The target was a gene transfer agent family protein from Alphaproteobacteria.

Target sequence: MSEGFKNSLHLRLGGDDYRLRPTFQAIMDMEERLGGLLGLAVRAAEGDFGLKEMTVIIWACMEERLAFDKVGTLILAQGLTEVSPVVRALLTLCLTGAQESPER

Starting nanobody (VHH), numbered sequentially along the chain: DVQLVESGGGLVQPGGSLRLSCAASGFTFRGFILGWFRQAPGKEREFIGAIVLASGRTFYAVSVKGRFTISRDNSKNTLYLQMNSLRPEDTAVYYCAALELSRPLATIGVYWGQGTLVTVSS

Here is the predicted structure of the unmutated complex.
Amino acid sequence: MSEGFKNSLHLRLGGDDYRLRPTFQAIMDMEERLGGLLGLAVRAAEGDFGLKEMTVIIWACMEERLAFDKVGTLILAQGLTEVSPVVRALLTLCLTGAQESPER
Amino acid sequence: DVQLVESGGGLVQPGGSLRLSCAASGFTFRGFILGWFRQAPGKEREFIGAIVLASGRTFYAVSVKGRFTISRDNSKNTLYLQMNSLRPEDTAVYYCAALELSRPLATIGVYWGQGTLVTVSS
Repeated sequence: MSEGFKNSLHLRLGGDDYRLRPTFQAIMDMEERLGGLLGLAVRAAEGDFGLKEMTVIIWACMEERLAFDKVGTLILAQGLTEVSPVVRALLTLCLTGAQESPER
Repeated sequence: DVQLVESGGGLVQPGGSLRLSCAASGFTFRGFILGWFRQAPGKEREFIGAIVLASGRTFYAVSVKGRFTISRDNSKNTLYLQMNSLRPEDTAVYYCAALELSRPLATIGVYWGQGTLVTVSS
């Protein structure tokens, strides 16, 4: 099975750089823990996101997954405002990457 | 400027049906997802269902699957919510929403209508 999306994002946490990719498995893990992606996207648009949501989304999308608690600790140390834009970019990729691309 | 206007709410008996309309204007791109949400007094807003404008794919919350149907009329820029087999717990203010996604800007925006009240009661 292909990895789903060609785009990936990078996030620096605790001095290390992590590659993030919203795969099919990442999306399934997100929805199991946080509910459907569309409702989640509305919450993100309204700023109704905290450490739990950001940790789940970042953790699920890591190519080399760290322990869940460690991801949460790194995000907290980095600061929620610094991580939030990457989370929104990941959600946008999840929602738009499944849409048609008729040209090309 | 995106504008959304809901209509069609009212009082209906349990087991009944109702069709909500959402007149939408101001769309310029295919990056929009249109959807329905509802909020009962004292409760959090609940996702009902949505349609992706580019593909026509629809999605529904488990609580309404099989009872509610989303459709649209592109010639009138109108989104519909057909609600069947209504229950007292479906009582809420129903909102039409437009979700705007921008991949280059990595942003997610939402636009809301004013809401239309649906009351399901004997």

All structures and binding outcomes described here were computed, and none was measured.

The first mutant changed the binder from F to M at position 59 and from I to V at position 108, and was predicted to destabilize the complex severely. In the parent, F59 of CDR2 rested against target L38, while I108 of CDR3 fitted among target A41, A45, R88 and L91. The mutant could not be placed reliably on the target. Reduced hydrophobic packing was a plausible cause, but the two mutations were not separated. The starting design remained the parent.

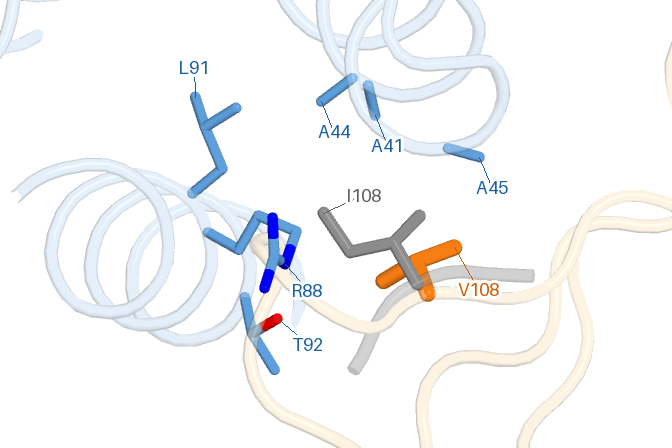
I to V at position 108, overlaid on the parent's pose, with the old side chain in gray, the new one in orange and target residues, including A41, A45, R88 and L91, in blue. These views use one predicted model apiece and draw its polar contacts as dashes; the text counts only contacts that most of the models share.

Mutation of R to K at position 30 was computed to be neutral and was not kept. Neither side chain made a stable contact with the target from this CDR1 site, and the positive charge was conserved. Binder V110 gained a contact with target V42, without evident benefit.

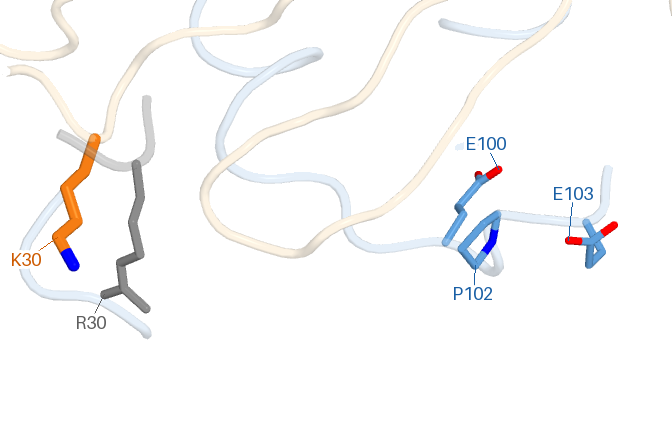
R to K at position 30, shown with target E100, P102 and E103.

Combining R to L at position 103 with G to R at position 109 was computed to be highly favorable. In CDR3, R103 had lain against target T92 and hydrogen-bonded to T96. Leucine gave up that bond, kept T92 and reached target F5, A89 and L93, whereas residue 109 only grazed target A45 before and after. Covering this nonpolar patch seemed the likelier source of the gain, although neither mutation was made alone. This mutant became the parent.

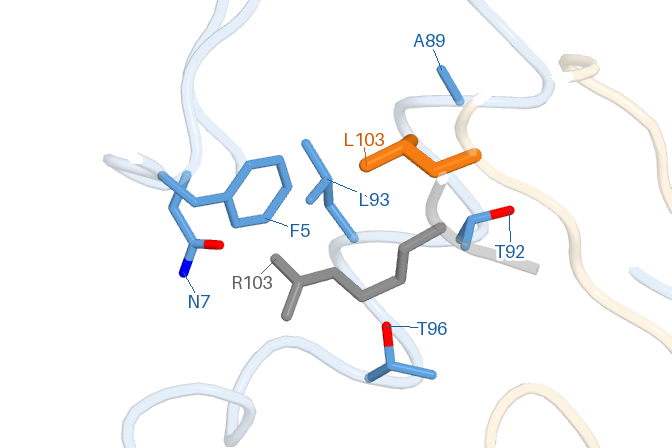
R to L at position 103, with target F5, A89, T92, L93 and T96.

V to R at position 110 was predicted to be very harmful. The parent's CDR3 valine lay against target A45 and E46, and no dependable binding mode emerged for the mutant. Arginine might have been expected to pair with E46, but the site probably suited a compact nonpolar group better than a long, charged one.

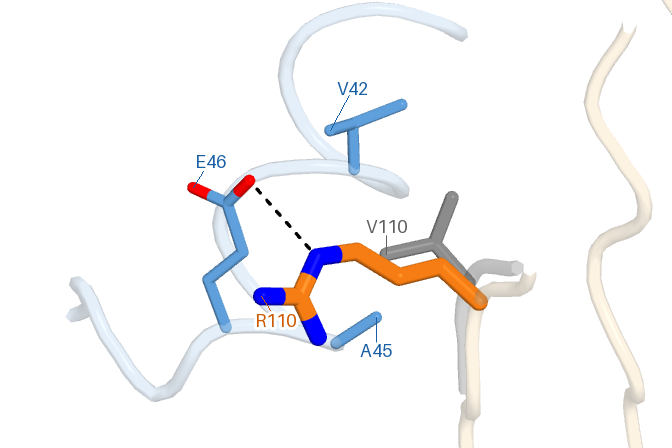
V to R at position 110, beside target V42, A45 and E46.

A mutant carrying T to R at position 107 and I to F at position 108 was computed to be strongly unfavorable. Binder residue 107 lost its glancing contact with target R88. F108 met the same target residues as isoleucine, but contacts were lost between binder L99 and target V42 and between binder A106 and target P85. The larger ring may have displaced CDR3, though the arginine could also have contributed.

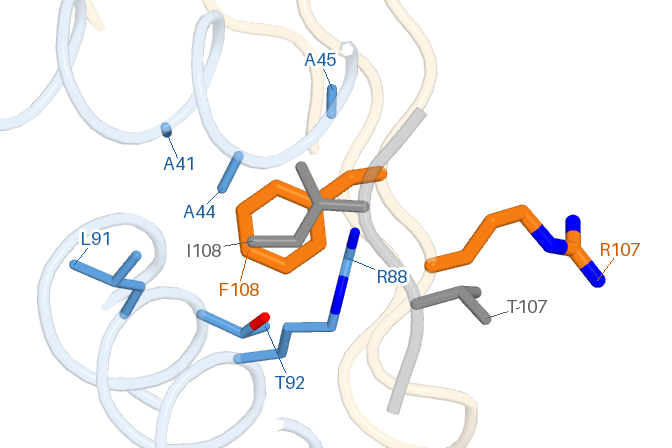
I to F at position 108 and T to R at position 107, with target A41, A45, R88 and L91.

Together, S to K at position 55 and L to I at position 101 were predicted to destabilize the complex greatly. K55 in CDR2 brushed target E100, where serine had made no lasting contact, and I101 in CDR3 retained leucine's contacts with target T92 and L95. The surrounding packing shifted: binder L103 lost target A89, binder A106 moved from P85 to A89, binder I108 exchanged R88 for T92, and binder V52 gained Q99. Isoleucine branches closer to the backbone and may have repositioned the loop, but its effect was not isolated.

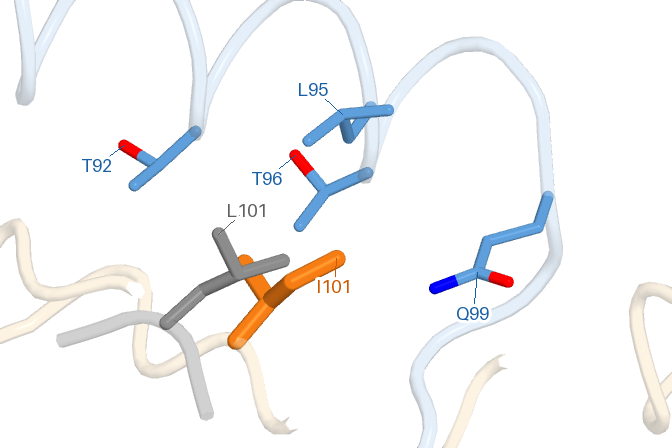
L to I at position 101, near target T92, L95, T96 and Q99.

A to K at position 54 was predicted to be harmless, with no advantage over the parent, and was not carried forward. Neither residue engaged the target consistently, so the lysine was probably accommodated in solvent beside CDR2.

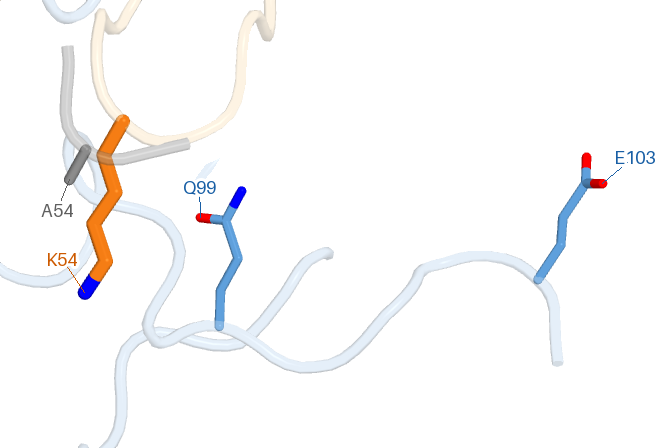
A to K at position 54, shown with target Q99 and E103.

Changing I to E at position 108 was computed to be highly unfavorable. Isoleucine had bridged two helical stretches of the target, at A41 and A45 and at R88 and L91, and the mutant had no well-defined bound position. The cost of burying a carboxylate in these largely nonpolar surroundings presumably outweighed any attraction to R88.

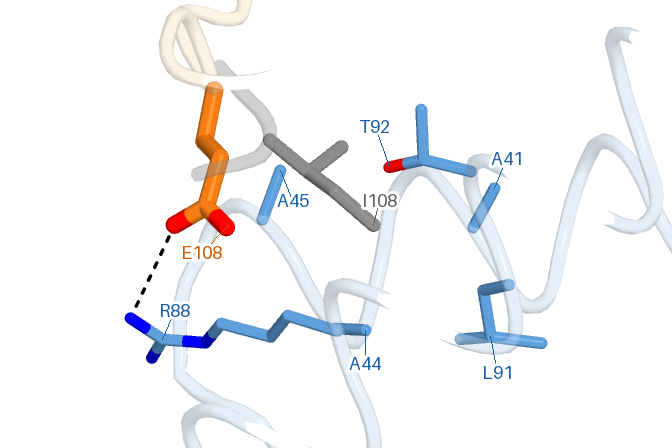
I to E at position 108, among target A41, A45, R88 and L91.

F to V at position 59 was predicted to be harmful. The phenylalanine ring had been seated against target L38, which valine scarcely reached. This suggested that the position needed a side chain with sufficient reach as well as hydrophobic character.

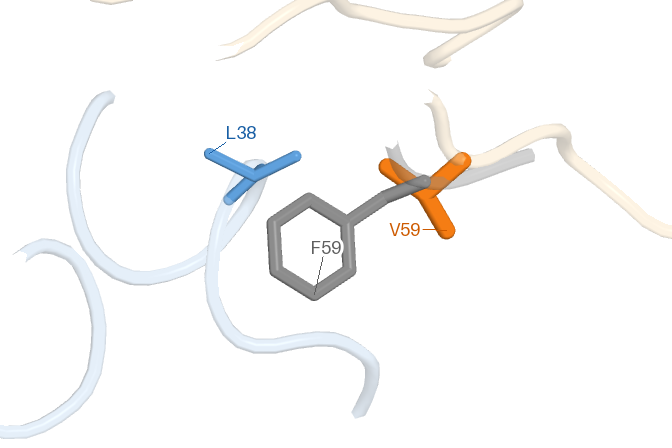
F to V at position 59, next to target L38.

The pairing of L to D at position 99 with R to K at position 109 was predicted to destabilize the complex severely. In the parent, L99 of CDR3 covered target A41 and V42, while binder R109 only skimmed A45. No reliable complex was obtained for the mutant. Placing a negative charge against nonpolar residues was a more likely cause than the conservative change at 109, although the two were not separated.

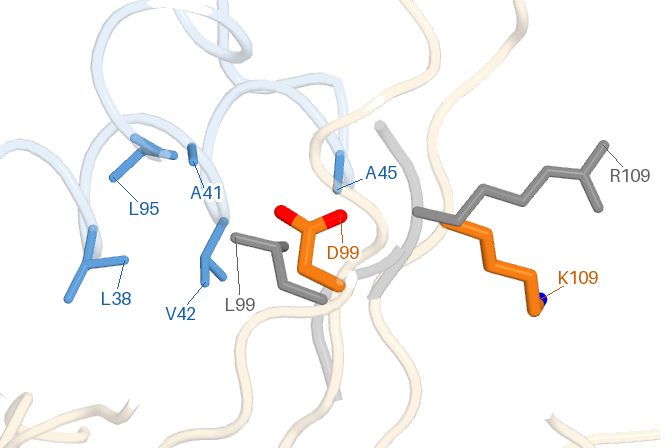
L to D at position 99 and R to K at position 109, overlaid on the parent's pose, with target L38, A41, V42, A45 and L95.

I to F at position 33, made with L to Y at position 103, was computed to be strongly unfavorable. F33 in CDR1 touched target L38 and L95, as isoleucine had. Y103 kept target A89 and L93 and gained L9 but lost F5 and T92, while binder A106 picked up A89. Either aromatic ring could have fitted poorly where an aliphatic side chain had been.

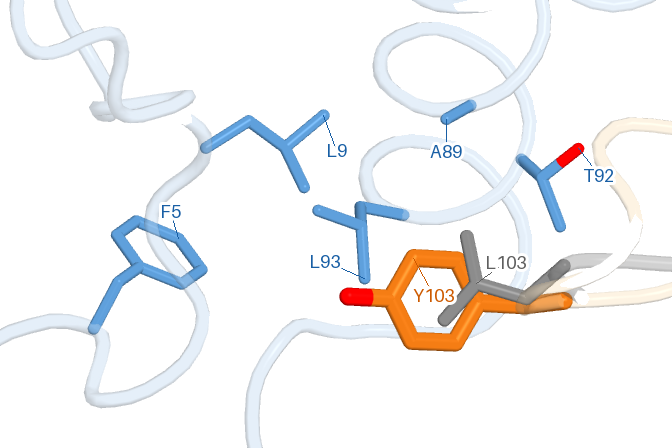
L to Y at position 103 in the double mutant, with target F5, L9, A89, T92 and L93.

On its own, L to Y at position 103 was predicted to be harmful, though less so than the double mutation. Tyrosine again traded target F5 and T92 for L9, and a new contact between binder L101 and target T96 did not compensate. Leucine apparently matched this patch better than a flat ring bearing a hydroxyl. The comparison also implied that F33 had added a penalty in the preceding mutant.

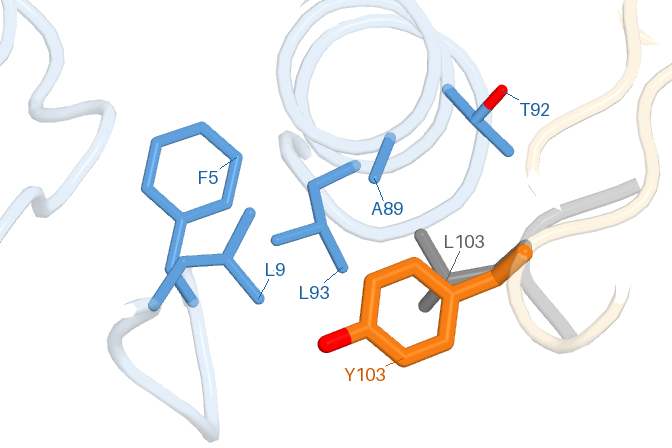
L to Y at position 103 alone, with target F5, L9, A89, T92 and L93.

A mutant with F to V at position 29 and R to E at position 30 was predicted to stabilize the complex. Neither CDR1 position held a persistent contact with the target before or after, so the contacts did not explain the gain, and it could not be assigned to either mutation. Both were carried forward in the new parent.

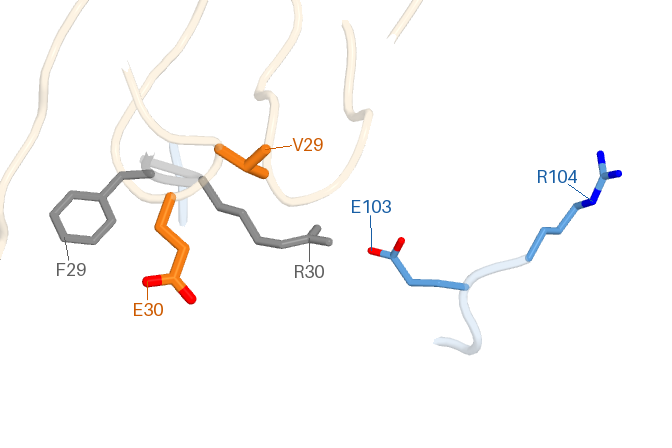
F to V at position 29 and R to E at position 30, shown with target E103 and R104.

F to W at position 32 left the predicted stability of the complex essentially unchanged, and the parent was retained. Neither aromatic side chain formed a lasting contact with the target, which may explain why this CDR1 site tolerated the larger ring.

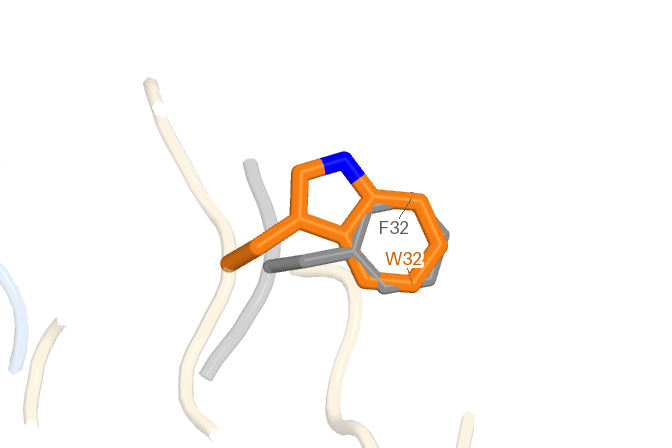
F to W at position 32, with no target residue close enough to be drawn.

Mutation of I to W at position 108 was predicted to be very harmful. Whereas isoleucine had nestled against target A41, A45, R88 and L91, the mutant could not be positioned with confidence. The indole was probably too large for this space, consistent with the earlier mutant containing F108.

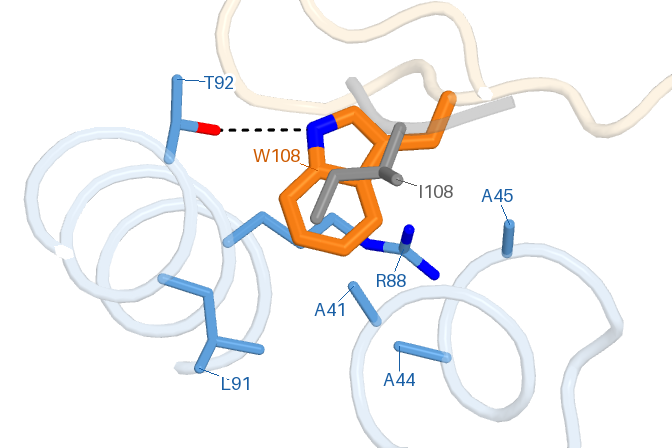
I to W at position 108, among target A41, A45, R88 and L91.

T to L at position 58 was computed to be favorable. This CDR2 residue had no sustained contact with the target in either form, but its neighbor F59 now reached target L95 as well as L38. The benefit may therefore have been indirect, arising from better placement of that ring. The mutant became the parent.

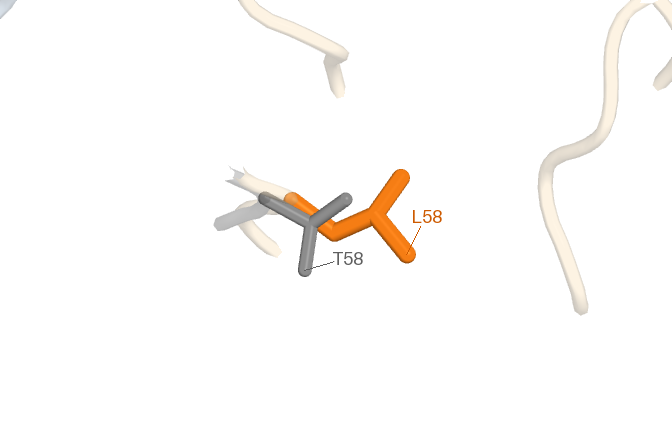
T to L at position 58, with no target residue near enough to appear.

R to F at position 57 and F to I at position 59 were jointly predicted to destabilize the complex greatly. Binder R57 had lightly touched target C94, L95 and Q99, whereas F57 only grazed P102. I59 kept target L38 but lost L95. That loss agreed with the need for reach suggested by V59, although the mutation at 57 may have shared responsibility.

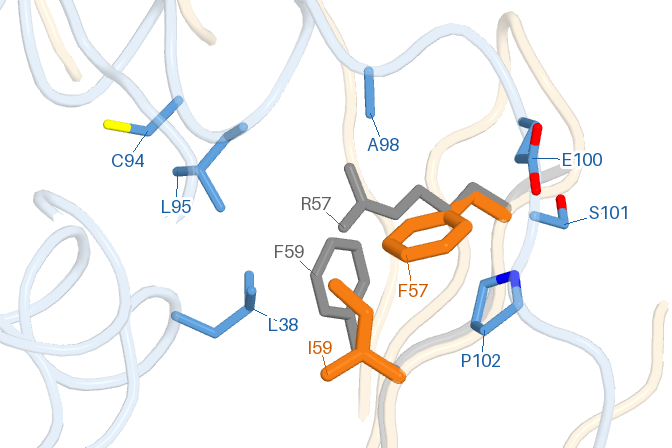
R to F at position 57 and F to I at position 59, with target L38, C94, L95 and P102.

Introducing A to P at position 106 with V to K at position 110 was computed to be highly unfavorable. In the parent, A106 sat against target P85 and hydrogen-bonded through its backbone to R88, while V110 contacted target A45 and E46. The mutant yielded no trustworthy bound structure. Proline may have distorted the CDR3 backbone, and lysine may have fitted as poorly as arginine had at 110.

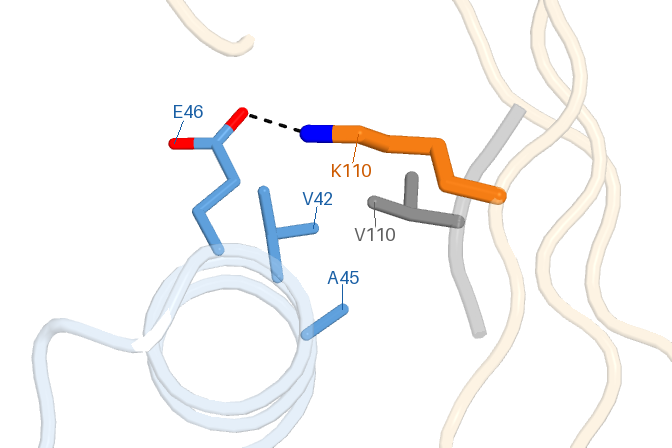
V to K at position 110, beside target V42, A45 and E46.

F to Y at position 32, combined with V to A at position 110, was predicted to be harmful and was not kept. Binder residue 32 still had no stable partner on the target. Unlike valine, A110 made only marginal contact with target A45 and none with E46. Since position 32 had tolerated tryptophan, lost packing at 110 was the more likely explanation.

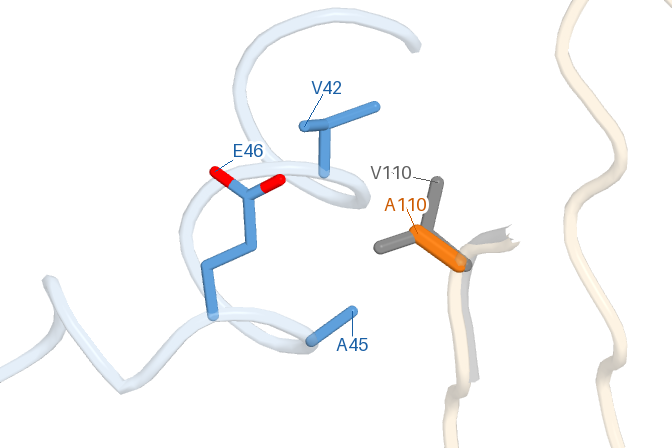
V to A at position 110, beside target V42, A45 and E46.

The best design of the series carried F to V at position 29, R to E at position 30, T to L at position 58, R to L at position 103 and G to R at position 109. Its binding was computed to be far more favorable than that of the starting design, and its interface was modelled with confidence.

Final sequence: DVQLVESGGGLVQPGGSLRLSCAASGFTVEGFILGWFRQAPGKEREFIGAIVLASGRLFYAVSVKGRFTISRDNSKNTLYLQMNSLRPEDTAVYYCAALELSLPLATIRVYWGQGTLVTVSS

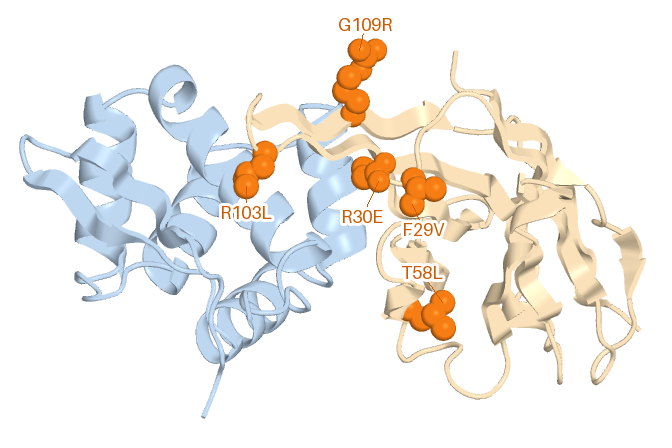
The whole final complex, with the target in pale blue, the binder in pale orange and side chains that differ from the start as orange spheres.

Overall, the predictions favored a closely fitted, mostly nonpolar binder surface against the target's helical stretches from L38 to E46 and from P85 to T96. CDR3 supplied much of it through medium-sized aliphatic side chains: L99 on target A41 and V42, L101 on T92, L103 on A89, T92 and L93, I108 on A45, R88 and L91, and V110 on A45 and E46. Binder A106 added packing against target P85 and a backbone hydrogen bond to R88.

Outside CDR3, binder I33, F47, A50 and F59 surrounded target L38, with the long reach of phenylalanine apparently preferred at 59. Framework F37 and W112 covered target V42, and target E46 formed a salt bridge with binder R45 and a hydrogen bond with W112, although these framework positions were not varied. The predictions also favored L58 and the pair V29 and E30, none of which made steady contact with the target.

The clearest features to avoid were a charge at 108 or 110, a bulky ring at 103 or 108, and a short side chain at 59. Double mutants argued less directly against a charge at 99, isoleucine at 101, phenylalanine at 33 and alanine at 110. Even beside an oppositely charged target residue, the predictions favored a nonpolar side chain of matching size at 108 and 110 over a potential salt bridge.